The target is a bacterial RNase H type-1 domain-containing protein: MRKITVWSDGGARGNPGPAAIGVVIKEDETVLEEISETIGEGTNNIAEYTAVLRGLQVLRLRLGAETKELEVEWKLDSELVERQLAGVYKIKNPGLRDLYLQIQDLRAHFPHLTFIHVRREFNKDADRLVNEALDQ

The starting design is a 67-residue minibinder: RDVFSLLYSEEFERRLKARLAEKGLSMTVDDFFSGLEDGIETVAFRDPEMKRQMMEVMAEVLREMNA

In silico complex, binder last:
């Protein structure tokens, strides 16, 4: 089974404020994709969820039906978002719930996807991509 | 984080519901968590009175749990 590792981050300058996402997708040591995009006005948590959604969309576009055979480890530095995606914490905010439902639709194509909370120092490349987008 | 594990606990939710009713506030438990998930600063910008109420009830409930 191919193993894909993803790092994602989202952030806003102001909360709410101009927001952006950063995503790094790797297979072993090879970078397959980097995403650095602004997403308009938003909150930090909206950006975090949007980064997950966009990364899954890119993987689907790139790999198609192969996504069902991928082992995907998805790393992010927000414990709240990781716990909510794992189904441990409830999601009551309508904007976040809408993104969550879109993510859940895509997860049907990724039966071996796991979300993992990591400390910020282990998510630096995704954070860099967020700041690069915001600095444009 | 320790704070979110407290806030998302059954004990906090139960006490929050009782406190909101006791104070006669229109904010529901769901409204509280929706605001928390937006971020306190977002709530403060959008609805300063709601932010004030959220901070007040959160502090009171956490104090009760710590007593």
């Amino acid at each position: 089974m191919r193993k894909i590792t993803v790092w994602s981050d989202g952030g806003a300058r102001g909360n709410p404020g101009p927001a952006a996402i950063g995503v790094v997708i790797k297979e072993d040591e090879t970078v397959l994709e980097e995403i650095s995009e602004t997403i308009g006005e938003g909150t930090n948590n909206i950006a975090e969820y949007t980064a997950v959604l966009r990364g899954l969309q890119v993987l689907r576009l790139r790999l198609g039906a192969e996504t069902k055979e991928l082992e995907v480890e998805w790393k992010l530095d927000s414990e709240l978002v990781e716990r909510q995606l794992a189904g441990v914490y409830k999601i009551k905010n309508p904007g976040l719930r809408d993104l969550y439902l879109q993510i859940q639709d895509l997860r049907a194509h990724f039966p071996h996807l796991t979300f993992i909370h990591v400390r910020r120092e282990f998510n630096k490349d995704a954070d860099r991509l967020v700041n690069e987008a915001l600095d444009q | 984080r320790d704070v979110f594990s407290l806030l998302y606990s059954e004990e906090f939710e139960r006490r929050l519901k009782a406190r909101l009713a006791e104070k006669g506030l229109s904010m529901t438990v769901d409204d509280f968590f929706s605001g928390l998930e937006d971020g306190i600063e977002t709530v403060a910008f959008r609805d300063p009175e709601m932010k004030r109420q959220m901070m007040e009830v959160m502090a009171e409930v956490l104090r009760e749990m710590n007593a």

The target site combines helical residues, including Asn45, Leu80 and Gln84, with loops carrying Asn15, Pro16, Thr43 and the stretch from Tyr89 to Asn93. The binder's first helix lies against Leu80 and Tyr89, its third follows Lys90 to Asn93, and its fourth meets Asn15 and Pro16. All structures and outcomes here are computed predictions, untested by experiment.

Problem: Binder Glu41, in helix 4, only grazes target Asn15. What does E41D do?

Solution: The candidate ranks worse than the start and cannot be placed reliably on the target. So faint an original contact does not explain the loss.

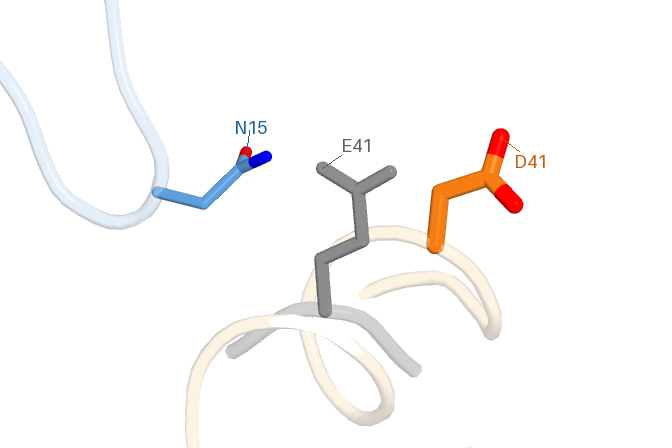
E41D beside target Asn15, with the old side chain gray, the new one orange and the target blue. Each close-up shows one of several predicted models, with close polar atoms joined by dashes; the text follows the consensus of the predictions, so the two can differ.

Problem: Binder Asp38, in helix 3, hydrogen-bonds to target Asn93. How does D38P fare?

Solution: Predicted affinity decreases, and the binding position becomes uncertain. Proline lacks a polar side chain and probably also distorts the helix.

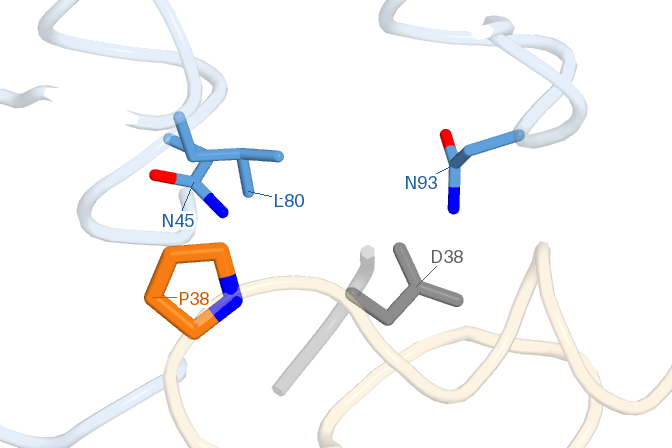
D38P overlaid on the earlier pose, near target Asn45, Leu80 and Asn93.

Problem: Binder Arg1, in a loop, has no steady target contact. What if R1N/D38Q changes it along with Asp38, the partner of target Asn93?

Solution: The pair is disfavored by the calculation, which finds no dependable pose. Glutamine may have the wrong reach or charge, though neither mutation is tested alone.

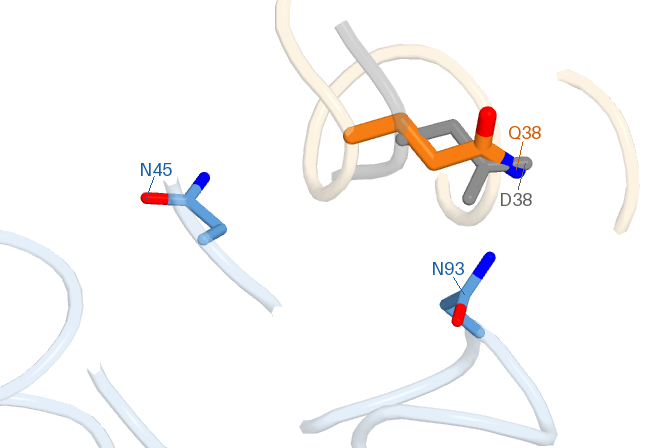
D38Q with target Asn45 and Asn93.

Problem: Binder Glu37, in helix 3, hydrogen-bonds to target Gln84 and the backbone of Lys92 and Asn93, while its own backbone bonds to Asn45. It also rests against target Ile91 to Asn93 and Leu96. What follows from E37D/D38P?

Solution: This candidate is inferior to the start by the score, with no clear placement. Aspartate may fall short of those partners, but the proline is already unfavorable alone.

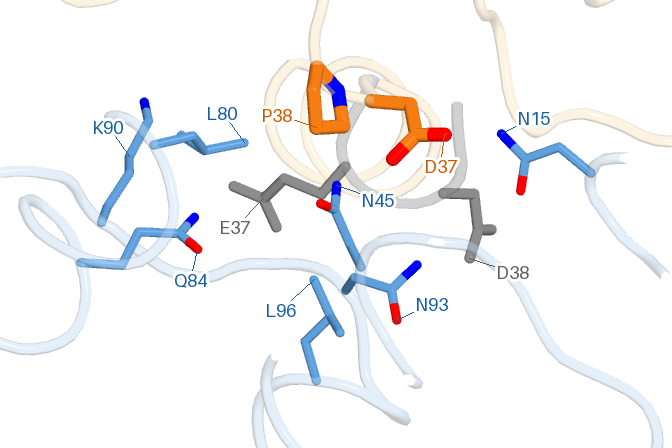
E37D/D38P overlaid on the earlier pose, with target residues including Asn45, Gln84 and Asn93.

Problem: Binder Glu13, in helix 2, forms a salt bridge with target Lys90. What happens when E13R/D38S changes both it and Asp38?

Solution: The modelled interaction gets weaker and the pose is unresolved. Arginine could repel the lysine and serine could bond less well to target Asn93, but their effects cannot be separated.

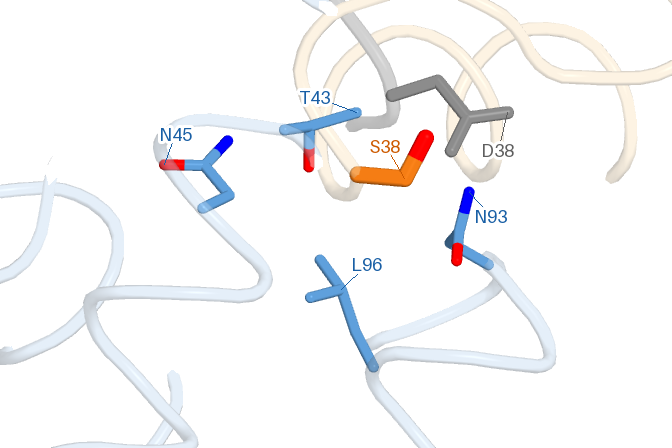
D38S overlaid on the earlier pose, near target Thr43, Asn45, Asn93 and Leu96.

Problem: Binder Phe4, in helix 1, touches target Leu80, while binder Phe33, in helix 3, lies against target Lys90 and Lys92. What does F4W/F33Y do?

Solution: Predicted affinity increases greatly, making this the best design so far. Tyr33 keeps the same partners, while Trp4 reaches target Tyr89 as well as Leu80. The larger ring plausibly buries more surface, although this pair alone cannot assign credit.

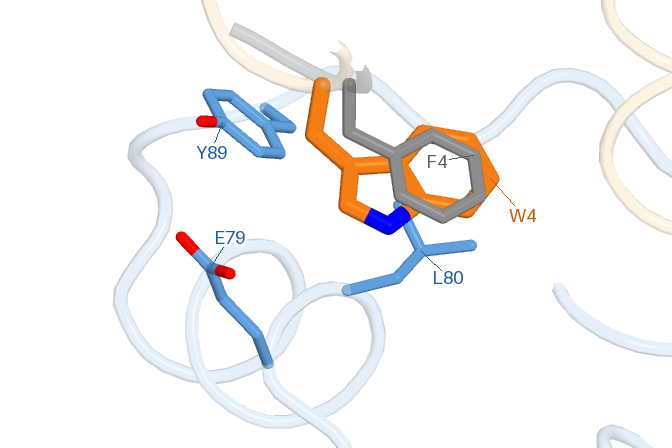
F4W with target Glu79, Leu80 and Tyr89.

Problem: With F4W/F33Y carried forward, binder Glu37 still bonds to target Gln84 and the backbone of Lys92 and Asn93. How does E37Y compare?

Solution: It ranks far worse and yields no trustworthy pose. A bulky ring probably cannot reproduce the carboxylate's hydrogen bonds.

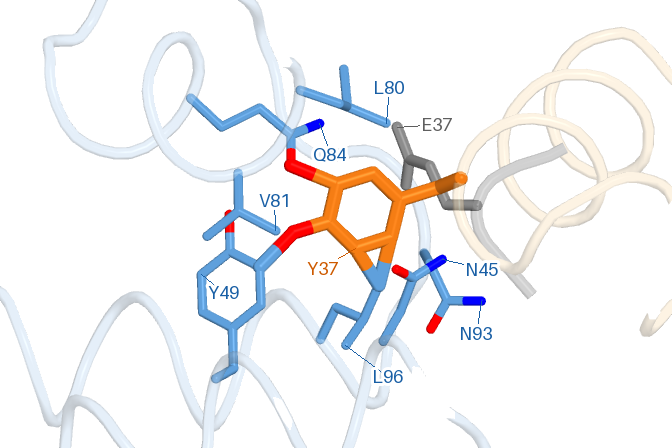
E37Y amid target residues including Asn45, Leu80, Gln84 and Asn93.

Problem: Binder Thr42, in helix 4, touches target Pro16 and bonds to the Asn15 backbone through both its backbone and its side chain. What comes of T42A?

Solution: It is favored by the calculation and joins the best design so far. Ala42 keeps the backbone bond and nestles against target Asn15. Binder Asp38 gains a backbone bond to that asparagine, and binder Phe45 now meets target Pro16, suggesting that a smaller side chain lets the helix settle against the loop.

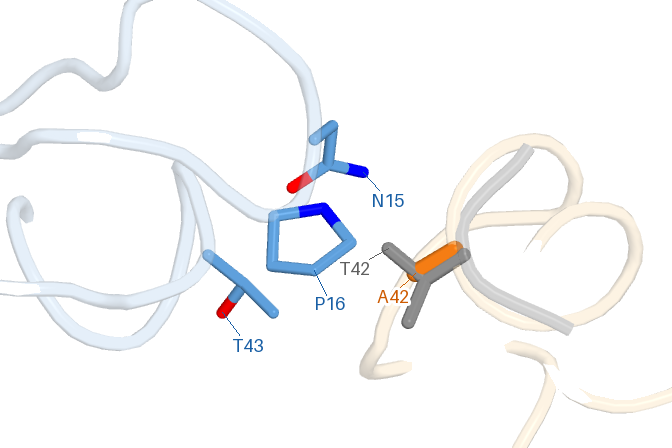
T42A with target Asn15, Pro16 and Thr43.

Problem: Binder Ser5, in helix 1, bonds through its backbone to target Tyr89. What is the effect of S5E?

Solution: Predicted affinity is about the same, so Ser5 stays. Glutamate retains the bond, as expected for a contact that needs no particular side chain.

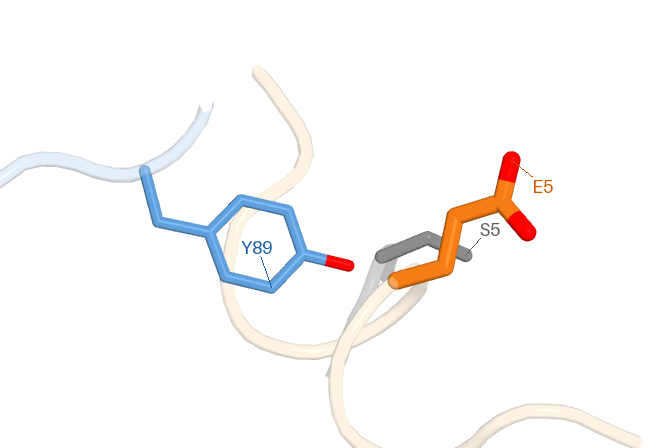
S5E beside target Tyr89.

Problem: In helix 3, binder Asp30 forms a salt bridge with target Lys92, whose backbone bonds to binder Glu37. What does D30E/E37Q do?

Solution: The modelled interaction gets much weaker, with no reliable placement. Glutamine swaps an acceptor oxygen for a donor group, which may suit the target's backbone NH groups poorly. The longer residue at position 30 could also contribute.

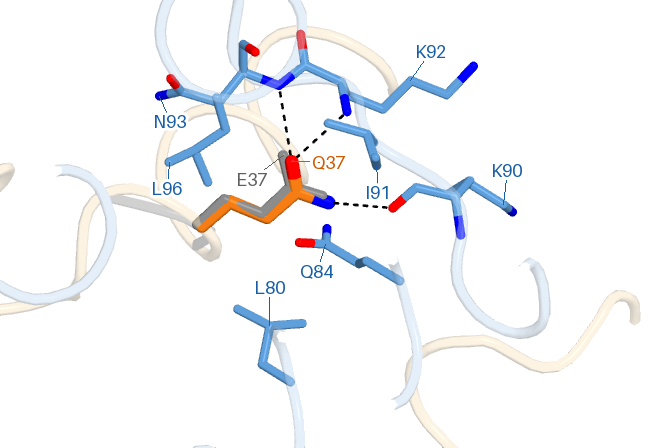
E37Q with target residues including Gln84, Lys92 and Asn93.

Problem: Binder Gly39, in the loop between helices 3 and 4, just brushes target Asn15. How does G39K fare?

Solution: It is far inferior by the score, and no convincing complex emerges. The turn may need glycine's small size or unusual backbone angles, as the contact itself explains little.

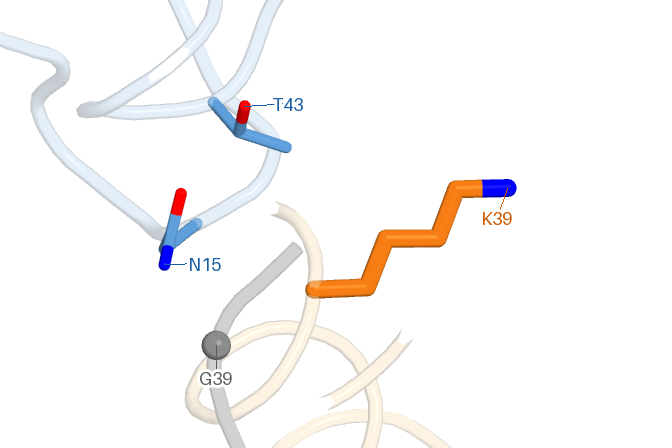
G39K near target Asn15 and Thr43.

Problem: Binder Tyr33 lies against target Lys90 and Lys92. What if Y33F restores the original ring?

Solution: The ranking hardly moves, and Tyr33 is retained. Phenylalanine touches the same lysines, so the hydroxyl seems dispensable, pointing to Trp4 as the source of the earlier paired gain.

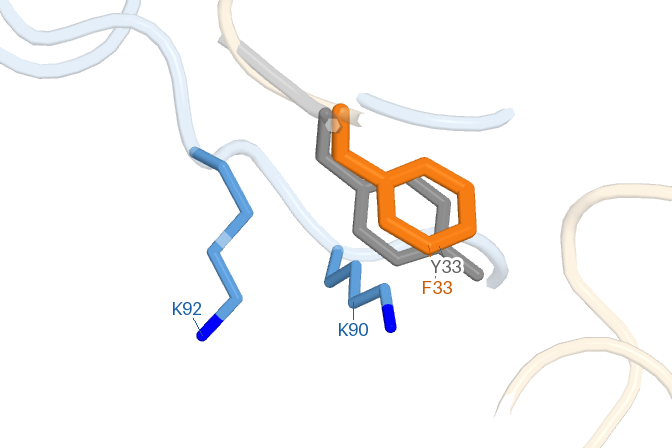
Y33F with target Lys90 and Lys92.

Problem: Binder Asp2, in the opening loop, sits close to target Glu79. What does D2S change?

Solution: Predicted affinity increases, and the mutation enters the best design so far. Ser2 hydrogen-bonds to Glu79, probably replacing repulsion between two negative charges with an attractive contact.

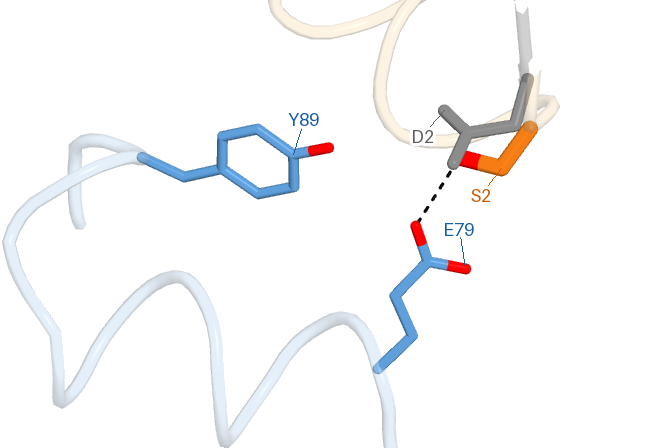
D2S with target Glu79 and Tyr89.

Problem: Binder Ser5 bonds to target Tyr89, and binder Asp38 to target Asn15 and Asn93. How does S5V/D38S compare?

Solution: The candidate ranks worse. All those bonds persist, so the contacts do not explain why. Losing aspartate's charge or placing valine in a helix might be responsible.

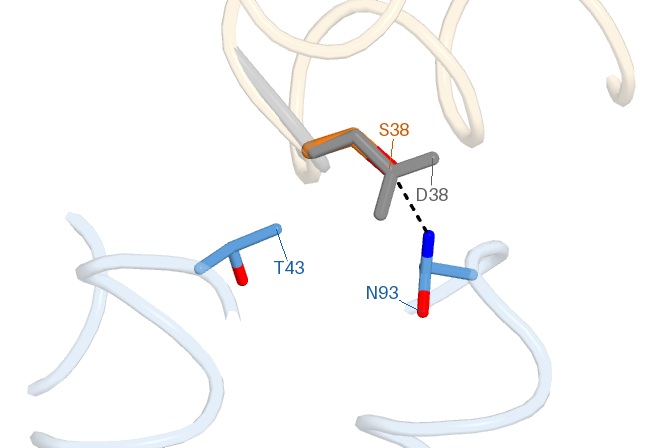
D38S near target Thr43 and Asn93.

Problem: Binder Glu37 lies against target Ile91 while bonding to Gln84 and the neighboring loop backbone. What happens with E37L?

Solution: It is strongly disfavored by the calculation, leaving the pose in doubt. Leucine offers nonpolar surface, but its side chain cannot make the hydrogen bonds that this spot appears to require.

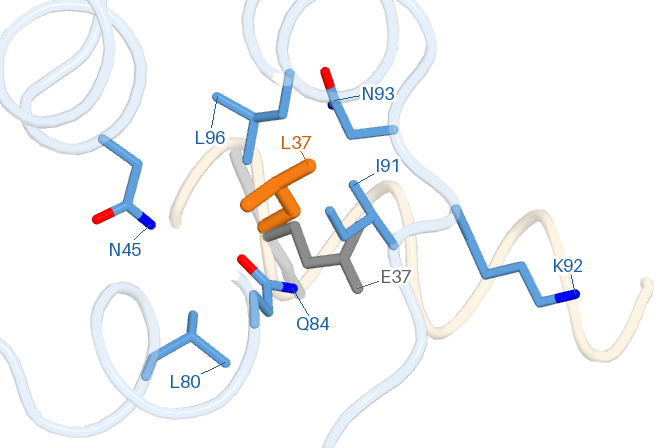
E37L overlaid on the earlier pose, with target residues including Gln84, Ile91, Lys92 and Asn93.

Problem: Binder Trp4 touches target Glu79, Leu80 and Tyr89, and binder Ser34, in helix 3, bonds through its backbone to target Asn93. What does W4M/S34L do?

Solution: Predicted affinity decreases sharply. Met4 loses target Leu80, and Leu34 presses against target Lys92 and Asn93 without the backbone bond, while binder Glu37 gains contact with target Leu96. Either loss could account for the decline.

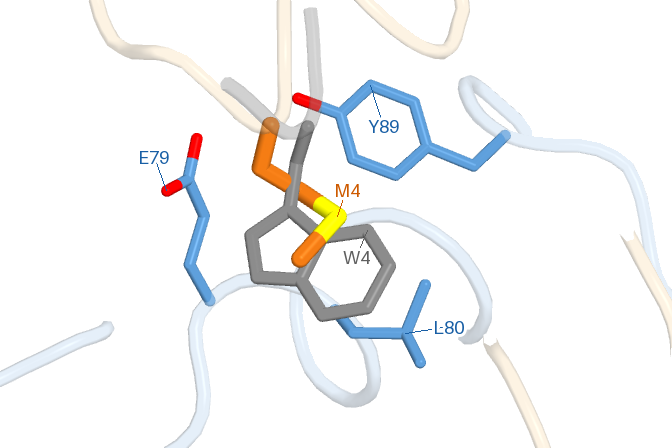
W4M with target Glu79, Leu80 and Tyr89.

Problem: What if S34E alone replaces binder Ser34, with its backbone bond to target Asn93?

Solution: The modelled interaction gets weaker. Glu34 keeps the bond and adds contact with target Lys92, Asn93 and Pro94. More contact is not necessarily helpful, and a small residue may fit this loop more comfortably.

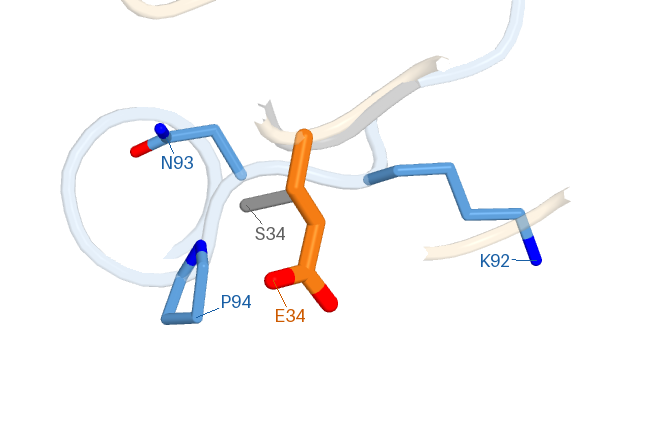
S34E with target Lys92, Asn93 and Pro94.

Problem: Binder Leu6, in helix 1, makes no consistent contact with the target. How does L6Y fare?

Solution: It is roughly equal by the score and is not carried forward. Tyr6 also finds no steady partner, which likely explains the tie. Binder Glu37 loses its packing against target Lys92 at no evident cost.

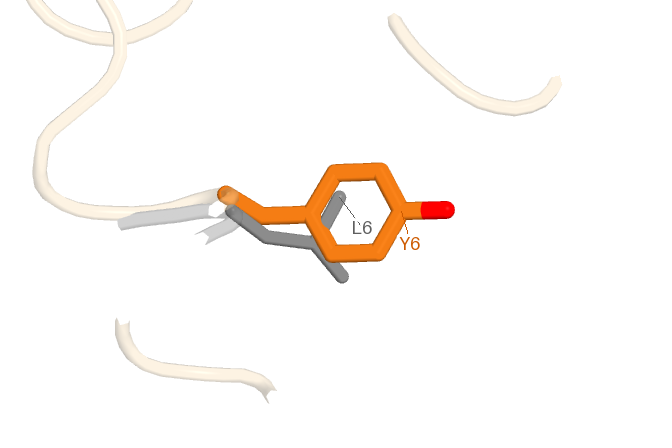
L6Y, with no target residue near enough to draw.

The best design overall carries D2S/F4W/F33Y/T42A and ranks far better than the start, with a confidently predicted interface: RSVWSLLYSEEFERRLKARLAEKGLSMTVDDFYSGLEDGIEAVAFRDPEMKRQMMEVMAEVLREMNA

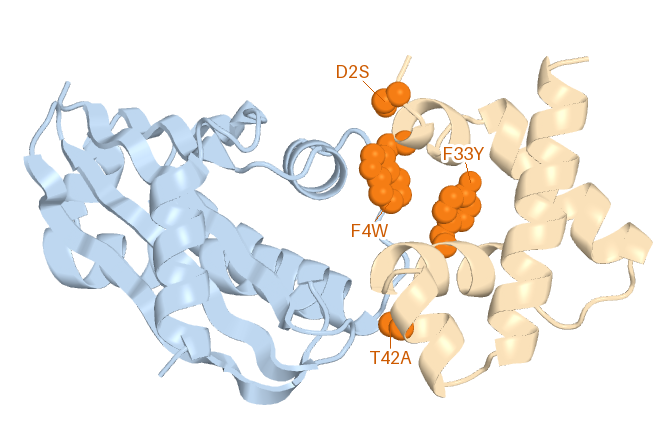
The final complex, with the target pale blue, the binder pale orange and side chains that differ from the start as orange spheres.

The predictions favor an interface centered on binder Glu37, whose carboxylate bonds to target Gln84 and the backbone of Lys92 and Asn93. Nearby, binder Asp30 pairs with target Lys92, and either phenylalanine or tyrosine at position 33 lies against that lysine. Near the binder's N-terminus, they favor tryptophan at position 4 to cover target Leu80 and Tyr89, and a neutral hydrogen-bonding serine at position 2 beside target Glu79. Against the target's Asn15 and Pro16, they favor a small alanine at binder position 42, accompanied by Glu41 and Phe45.

The calculations argue against replacing binder Glu37, putting proline in helix 3 or placing a negative charge at position 2. They also support keeping binder Gly39, a small serine at position 34 and, less directly, Asp38.